User: Here is a nanobody designed against a flowering-plant protein that contains an RRM domain. How does it sit on its target?

Target sequence: MDCVVQNYTAGNPAPVLYVKNLAKDVIADDFYYIFGSLFGSVEAAKSGLQVKLMQEGRMRGQAFLTFPSIELAHLALNRVNGYVLKGKPMIIQFGRNPLLLKLDLVHLLYNR

Starting nanobody: QVQLQESGGGLVQAGSSLRLACAATGSGFIISLMGWYRQAPGKQRGMVAIIFSSGGTQYADSVKGRFTISRDNAKNTVYLQMNSLKPEDTATYYCHAAVRYRGSSSPRLYEYWGQGTQVTVSS

Predicted complex (target, then binder):
Amino acid sequence: MDCVVQNYTAGNPAPVLYVKNLAKDVIADDFYYIFGSLFGSVEAAKSGLQVKLMQEGRMRGQAFLTFPSIELAHLALNRVNGYVLKGKPMIIQFGRNPLLLKLDLVHLLYNR
Amino acid sequence: QVQLQESGGGLVQAGSSLRLACAATGSGFIISLMGWYRQAPGKQRGMVAIIFSSGGTQYADSVKGRFTISRDNAKNTVYLQMNSLKPEDTATYYCHAAVRYRGSSSPRLYEYWGQGTQVTVSS
Repeated sequence: MDCVVQNYTAGNPAPVLYVKNLAKDVIADDFYYIFGSLFGSVEAAKSGLQVKLMQEGRMRGQAFLTFPSIELAHLALNRVNGYVLKGKPMIIQFGRNPLLLKLDLVHLLYNR
Repeated sequence: QVQLQESGGGLVQAGSSLRLACAATGSGFIISLMGWYRQAPGKQRGMVAIIFSSGGTQYADSVKGRFTISRDNAKNTVYLQMNSLKPEDTATYYCHAAVRYRGSSSPRLYEYWGQGTQVTVSS
């Protein structure tokens, strides 16, 4: 194998990022501060970035981050995957959502 | 390697206009997005405007209606038209690009930054 990068575990690009390995004291504001520069300010990140932080069940310590576009989500993943937040490195991949997978497929089929 | 060359900065009076340009040069790359960020002393570098390969744009709230980003695909150049400039717009403006390379099956993006161009708006 010439290209180890082919084993990209993040999945296909999507506007949602799935974040794992979060420290238990992580809060939504942590993400707004991390992505402030991407959005132009922390206040802009609060408006443009949707954070769903899972605090119970088997998904505890995980989060879904929804960006305004696939391109922004891709850039965000590229910048912060592996970033140590409150003592634990975040593991980030593109989120899988049945609706988003259907929209991605429609986009592939209709954008020729 | 992609290189970004900015131009068009300067010192102007409040209410004036400026147009920044940024040309991306190199070979084998496909632009995913290009944009402008700015940083004033003591502040974090923040997004001003982005233009996506899809043609969509995004602006910081503080510049909406005054600044317009546009692109010339033939030249791999983006422009920032800055109208009705205010002293608060004073900053170093950095061109930014995120690219993929042709022939790669990897979805990895590579980011490049210009060296910055100063915009100073006096009252």

Model: It lies against a largely helical surface. In CDR3, the nanobody's Leu109 rests on the target's His74 and shares a backbone hydrogen bond with Asn78, while Pro107 shares one with His74. The nanobody's His96 and Glu111 both touch Leu75, and they meet Arg79 through a hydrogen bond and a salt bridge, respectively.

Leu33 in CDR1 lies against the target's Glu71 and Leu75, and Phe52 in CDR2 against Glu71 and Leu72. Framework residue Met47 contacts the target's Phe39 and pairs backbone to backbone with Ser37.

Numbering runs sequentially along each chain, without an antibody scheme. All structures and binding effects here come from computation, not measurement.

User: Each mutant is compared with the best so far, the working design. What does S32P do to the nanobody?

Model: It is predicted to be harmless. Ser32 in CDR1 only grazes the target's Glu71, whereas the proline lies against the target's Ser47 and Gly48, with the nanobody docked differently. The new arrangement brings no clear advantage, so the starting sequence remains the working design.

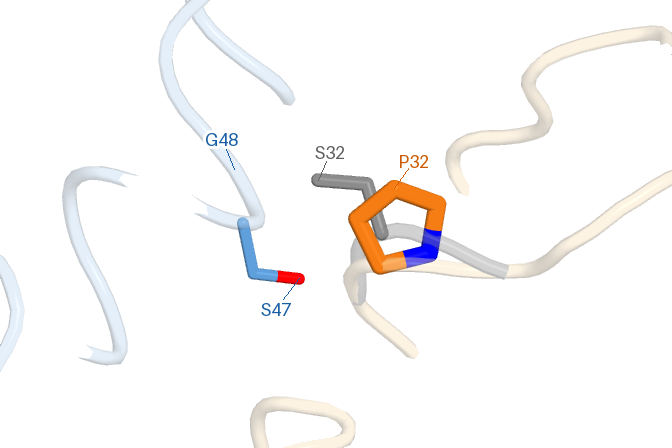
S32P by the target's Ser47 and Gly48, with the old binder laid onto the new pose, the old side chain in gray, the new one in orange and target residues in blue. Here and below, any dashes link polar atoms that lie close in one sampled model; the description keeps to bonds found in a majority of the models.

User: What about E111P, in CDR3?

Model: Predicted binding is much weaker. Glu111 lies against the target's Leu75 and Arg79 and pairs its negative charge with the arginine. The mutant has no reliable docked arrangement. Proline removes the charge and restricts the backbone, and either could be responsible. Glu111 stays.

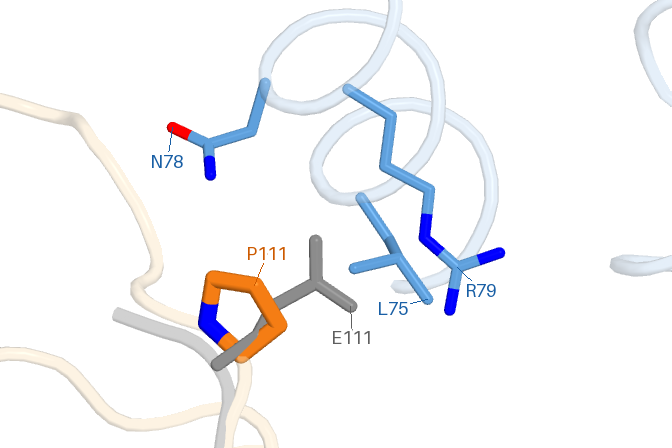
E111P laid onto the earlier pose, beside the target's Leu75, Asn78 and Arg79.

User: And S54T, in CDR2?

Model: Predicted binding is essentially unchanged. Serine and threonine both just brush the target's Glu71. Threonine keeps the hydroxyl and adds a methyl group that apparently finds little to do. The working design keeps serine.

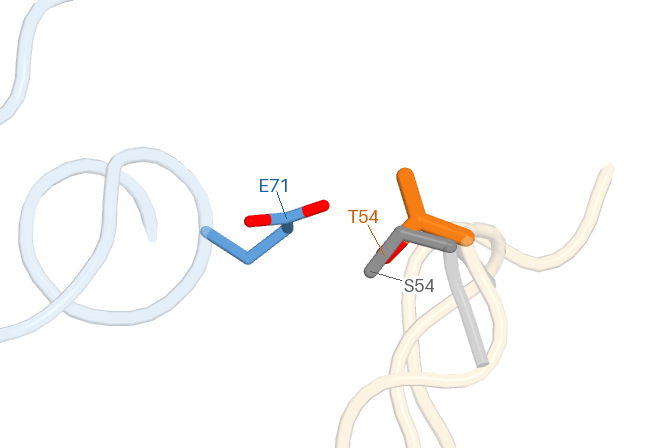
S54T beside the target's Glu71.

User: How does L109Y fare?

Model: This change is predicted to be harmful. Leu109 sits on the target's His74, with a backbone hydrogen bond to Asn78. With tyrosine, the nanobody cannot be placed confidently. The larger ring may fit poorly here, but there are no dependable contacts to confirm that. Leucine is retained.

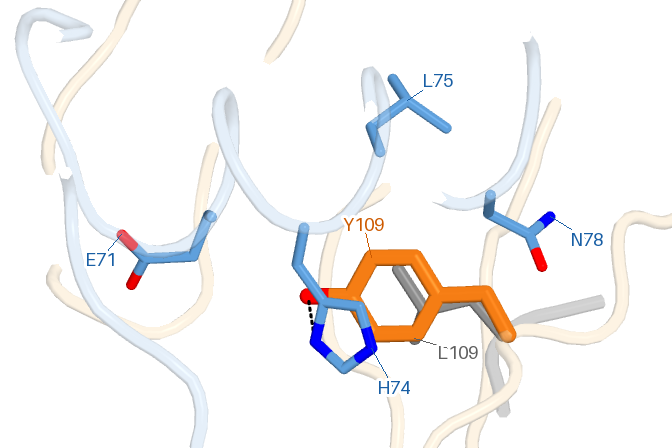
L109Y with the target's Glu71, His74, Leu75 and Asn78.

User: What happens next door, with R108Y?

Model: Predicted binding is far weaker. Arg108 makes only glancing contact with the target's Asn78, yet the mutant has no trustworthy placement. The contacts don't explain so large a loss. Arginine might support the shape of CDR3 between Pro107 and Leu109, and it stays.

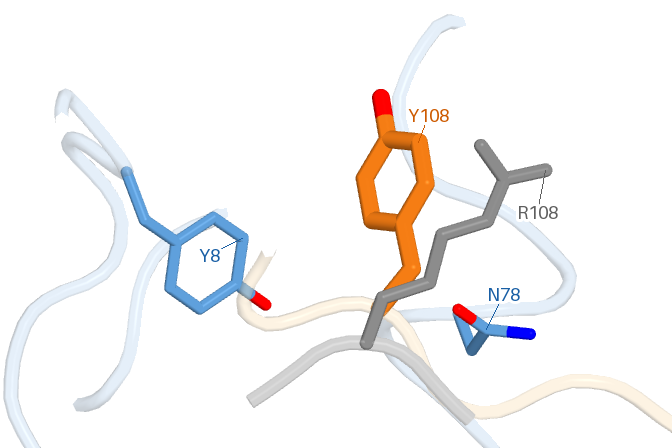
R108Y laid onto the earlier pose, near the target's Tyr8 and Asn78.

User: And S105T, in the same loop?

Model: It is predicted to be harmless, with no gain either. Neither side chain keeps steady contact with the target, which probably explains why an extra methyl group matters so little. The change is not carried forward.

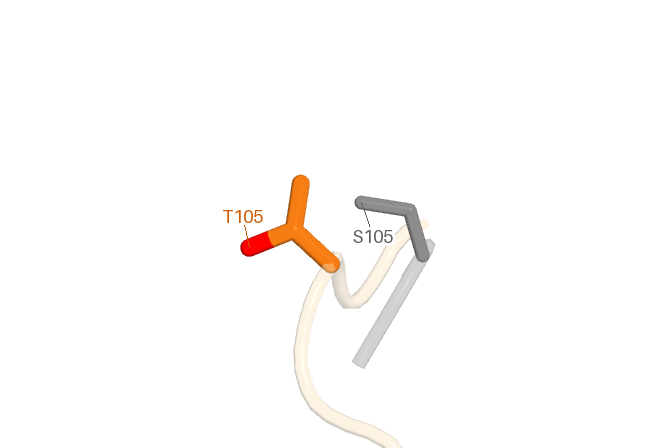
S105T, with the old binder laid onto the new pose and no target residue close enough to draw.

User: What does Q58F do in CDR2?

Model: Predicted binding is stronger. Gln58 hardly reaches the target's Phe39 and Leu72, while phenylalanine settles against both and against Pro68. These residues form a hydrophobic patch, which plausibly suits a nonpolar ring better than a polar amide. This mutant becomes the working design.

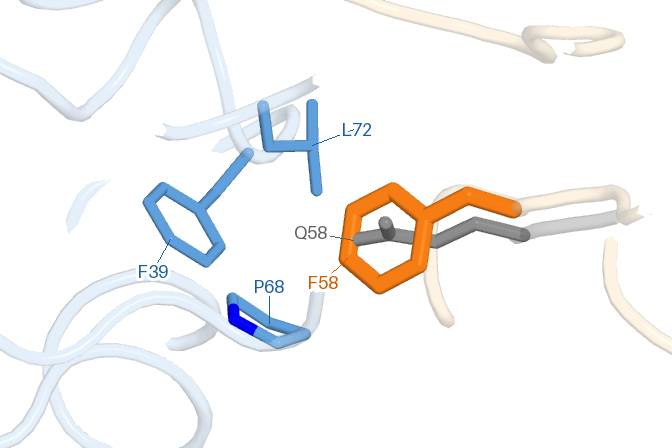
Q58F with the target's Phe39, Pro68 and Leu72.

User: With that in place, what about F52K?

Model: The change is predicted to be harmful. In the working design, Phe52 covers the target's Ser69, Glu71 and Leu72. Lysine keeps only Glu71, forming a salt bridge with it, and the nanobody's Ser54 loses a hydrogen bond to that same glutamate. An exposed charge pair competes with water, so it may not repay what is lost. Phe52 is kept.

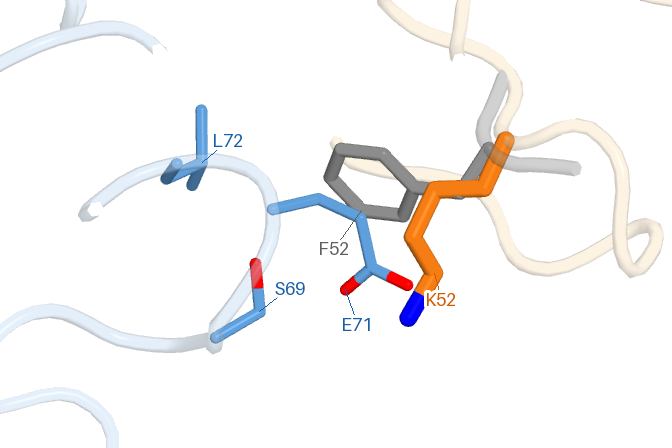
F52K with the target's Ser69, Glu71 and Leu72.

User: How does F58M compare?

Model: It is predicted to be helpful. Methionine keeps the contacts with the target's Phe39 and Leu72 but lets go of Pro68. Nearby, the nanobody's Ser53 gains side-chain and backbone hydrogen bonds to Glu71, and Ser54 gains a backbone one.

There are losses too: the nanobody's Tyr37 gives up a hydrogen bond to Arg79, Met47 its backbone pairing with Ser37, and His96 its contact with Leu75. A flexible nonpolar chain may let CDR2 settle better around Glu71, enough to outweigh these. Met58 enters the working design.

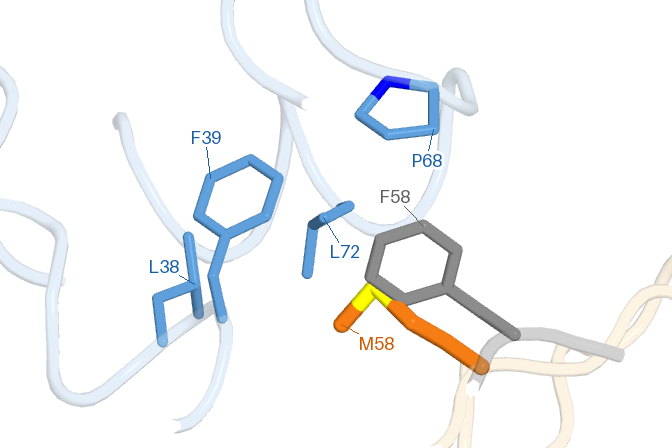
F58M with the target's Leu38, Phe39, Pro68 and Leu72.

User: And F52V on that background?

Model: Predicted binding is stronger with valine. Where phenylalanine spans the target's Ser69, Glu71 and Leu72, valine touches only Glu71, and the nanobody shifts on the target. Lost contact alone cannot explain a gain, but the smaller side chain may allow a better overall seating. Lysine also gave up Ser69 and Leu72, so its trouble may have been its length or charge, though it was tried alongside Phe58. The working design now carries Val52 and Met58.

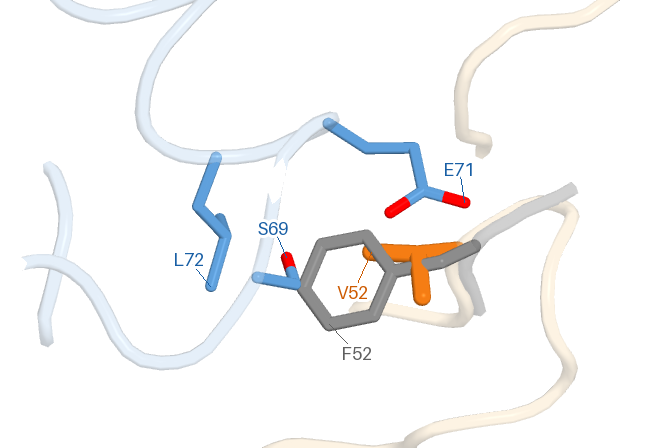
F52V with the target's Ser69, Glu71 and Leu72.

User: What does E111L do?

Model: It is predicted to be very harmful. Leucine could in principle rest on the target's Leu75, but it cannot replace glutamate's salt bridge to Arg79, and no convincing complex emerges. Since leucine lacks proline's backbone restriction, the two results together point toward the lost charge. Glu111 remains.

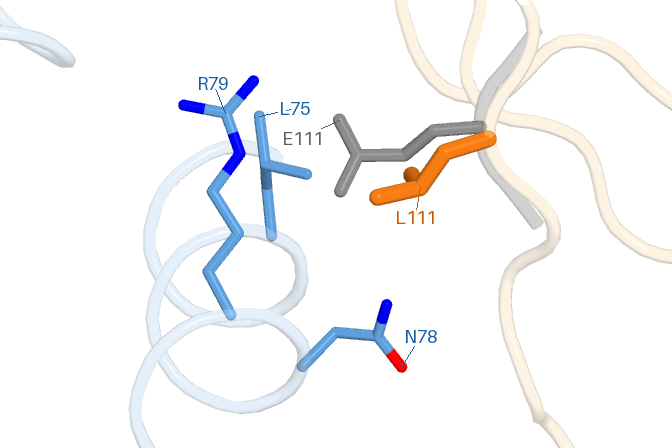
E111L laid onto the earlier pose, beside the target's Leu75, Asn78 and Arg79.

User: How about M58H?

Model: Predicted binding is much weaker. Met58 touches the target's Phe39 and Leu72, whereas histidine touches Pro68 and Leu72 and misses Phe39. Phenylalanine was accommodated here, so having a ring is unlikely to be the whole problem. Histidine's polarity and its failure to reach Phe39 are likelier causes. Methionine stays.

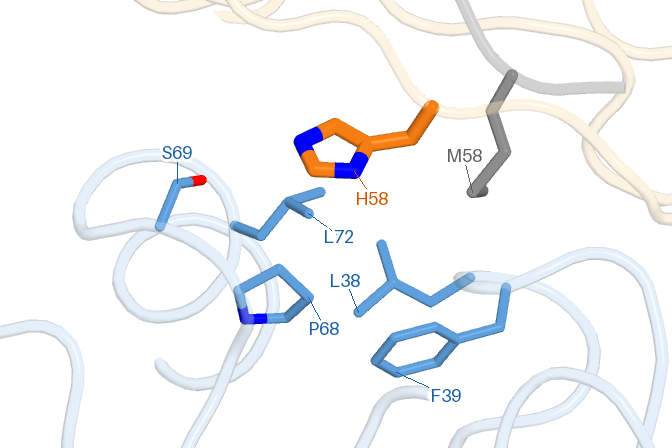
M58H with the target's Leu38, Phe39, Pro68, Ser69 and Leu72.

User: Back in CDR3, what is the effect of L109S?

Model: This change is predicted to be strongly harmful. In the working design, Leu109 nestles against the target's His74, Leu75 and Asn78. Serine keeps His74, Asn78 and the backbone hydrogen bond, and adds a side-chain bond to Asn78. However, it loses Leu75 and the nanobody shifts. The added bond seems a poor exchange for leucine's nonpolar bulk, and the change is dropped.

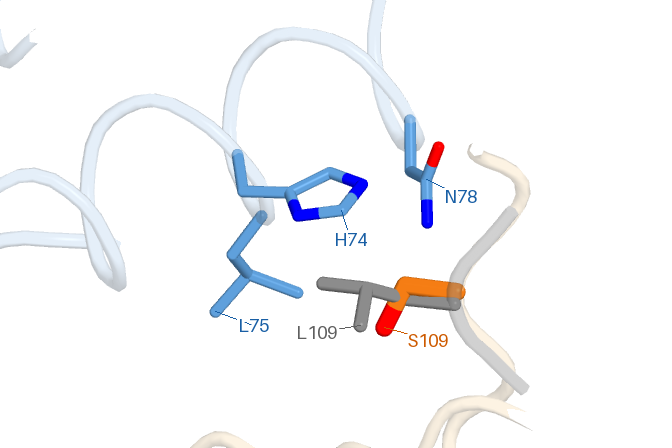
L109S with the target's His74, Leu75 and Asn78.

User: And L109T?

Model: Predicted binding is again far weaker. Threonine touches the target's His74 and hydrogen-bonds to Asn78, but leucine's packing against Leu75 and Asn78 is gone, as is the backbone bond. Like serine, it is probably too short and polar to fill the space. The working design is unchanged.

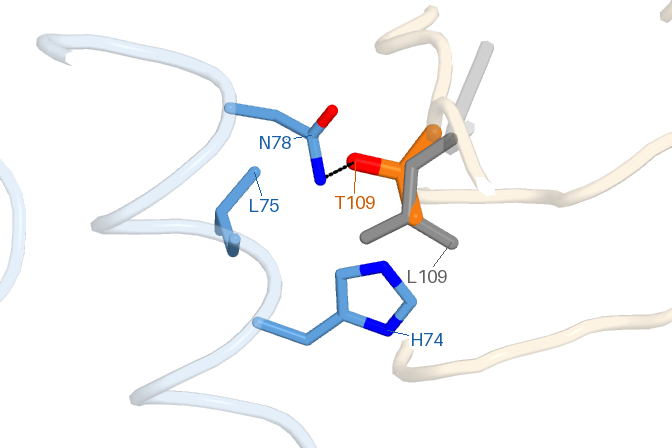
L109T with the target's His74, Leu75 and Asn78.

User: What does L109Y do now that CDR2 is different?

Model: Here it is predicted to be very harmful. This time there are contacts to inspect. Tyrosine keeps those of leucine, reaches the target's Glu71 and hydrogen-bonds to His74, while the nanobody's Tyr37 regains its bond to Arg79. However, Glu111 no longer packs against that arginine.

The ring may disturb this neighboring interaction, though the contacts explain the size of the loss poorly. Touching more of the target need not mean fitting it better. Leu109 is kept.

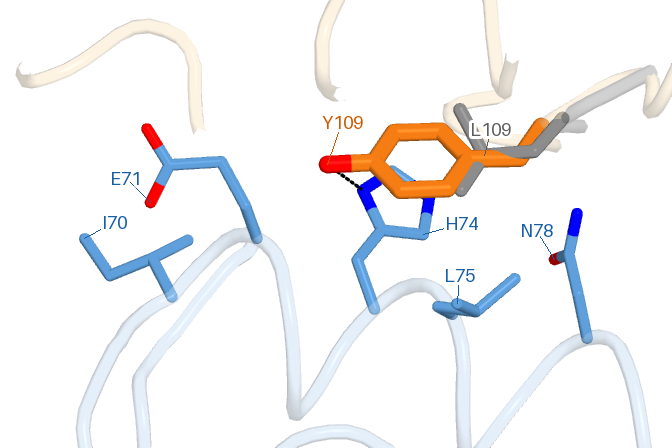
L109Y with the target's Ile70, Glu71, His74, Leu75 and Asn78.

User: What if M58Q restores the original residue?

Model: Predicted binding is weaker. Glutamine touches the target's Leu72 but loses methionine's contact with Phe39. The two side chains are similar in length, which suggests that nonpolar character matters here. As with histidine, a polar side chain fails to engage Phe39. The working design keeps Met58.

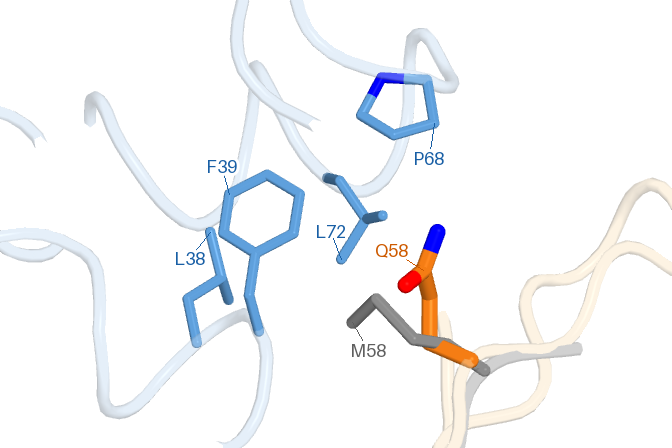
M58Q with the target's Leu38, Phe39, Pro68 and Leu72.

User: How does L109E turn out?

Model: It is predicted to be severely harmful. Leucine's fit against the target's His74, Leu75 and Asn78 gives way to a complex too uncertain to interpret. A carboxylate is costly to remove from water and would probably be a poor neighbor for Leu75. The change is not adopted.

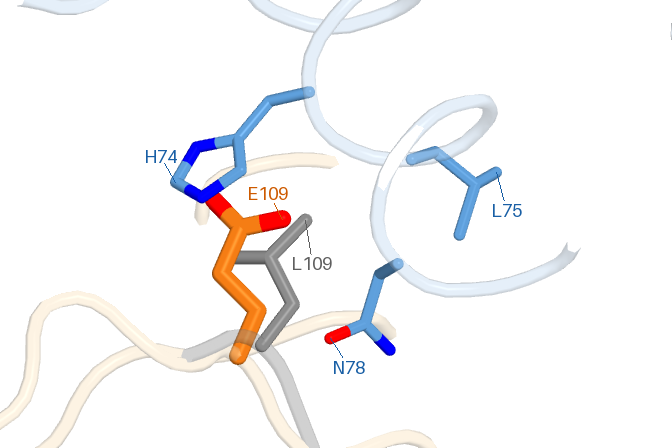
L109E laid onto the earlier pose, beside the target's His74, Leu75 and Asn78.

User: And L109P?

Model: Predicted binding is much weaker, and the mutant finds no dependable position on the target. Proline is nonpolar, but it lacks leucine's reach, constrains the loop and has no backbone NH to donate. It could therefore spoil both the packing on the target's His74 and Leu75 and the backbone bond to Asn78. Leucine stays.

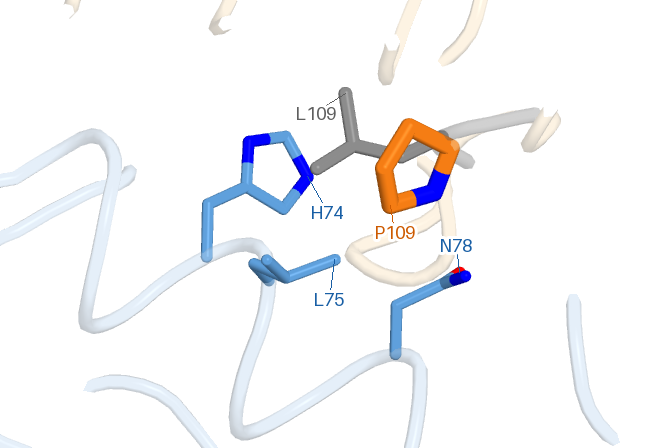
L109P laid onto the earlier pose, beside the target's His74, Leu75 and Asn78.

User: Which design comes out best overall?

Model: The one carrying F52V/Q58M, with the methionine reached by way of phenylalanine. Its predicted binding is much stronger than that of the starting nanobody, although confidence in the modelled interface is only moderate.

Final nanobody: QVQLQESGGGLVQAGSSLRLACAATGSGFIISLMGWYRQAPGKQRGMVAIIVSSGGTMYADSVKGRFTISRDNAKNTVYLQMNSLKPEDTATYYCHAAVRYRGSSSPRLYEYWGQGTQVTVSS

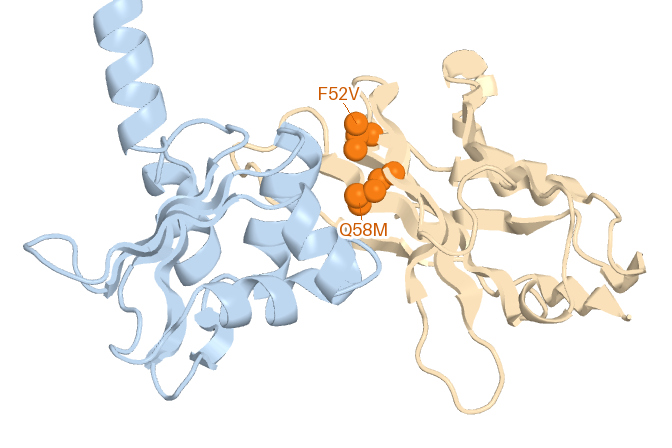
The whole final complex, with the target in pale blue, the binder in pale orange and the side chains that differ from the start as orange spheres.

User: So what does this target want from a binder?

Model: The predictions favor nonpolar side chains of suitable size, flanked by polar partners for the target's Glu71 and Arg79.

For the target's Phe39 and Leu72, they favor a hydrophobic residue at nanobody position 58. Methionine does best, phenylalanine also improves on glutamine, and histidine does poorly. The nanobody's Met47 and Ile50 help cover this patch. At position 52, compact valine is preferred to phenylalanine, and lysine is disfavored despite its salt bridge. The target's Glu71 instead takes hydrogen bonds from Ser53 and Ser54 and packs against Val52 and Leu33.

In CDR3, the predictions favor leucine at 109, fitted against the target's His74, Leu75 and Asn78, with backbone bonds from Pro107 and Leu109 holding the loop to the helix. They also favor glutamate at 111, opposite Arg79, and keeping Arg108 despite its slight contact.

The changes to avoid are small polar, acidic or bulky aromatic replacements at 109, proline at 109 or 111, tyrosine at 108, polar side chains at 58, and loss of the negative charge facing the target's Arg79.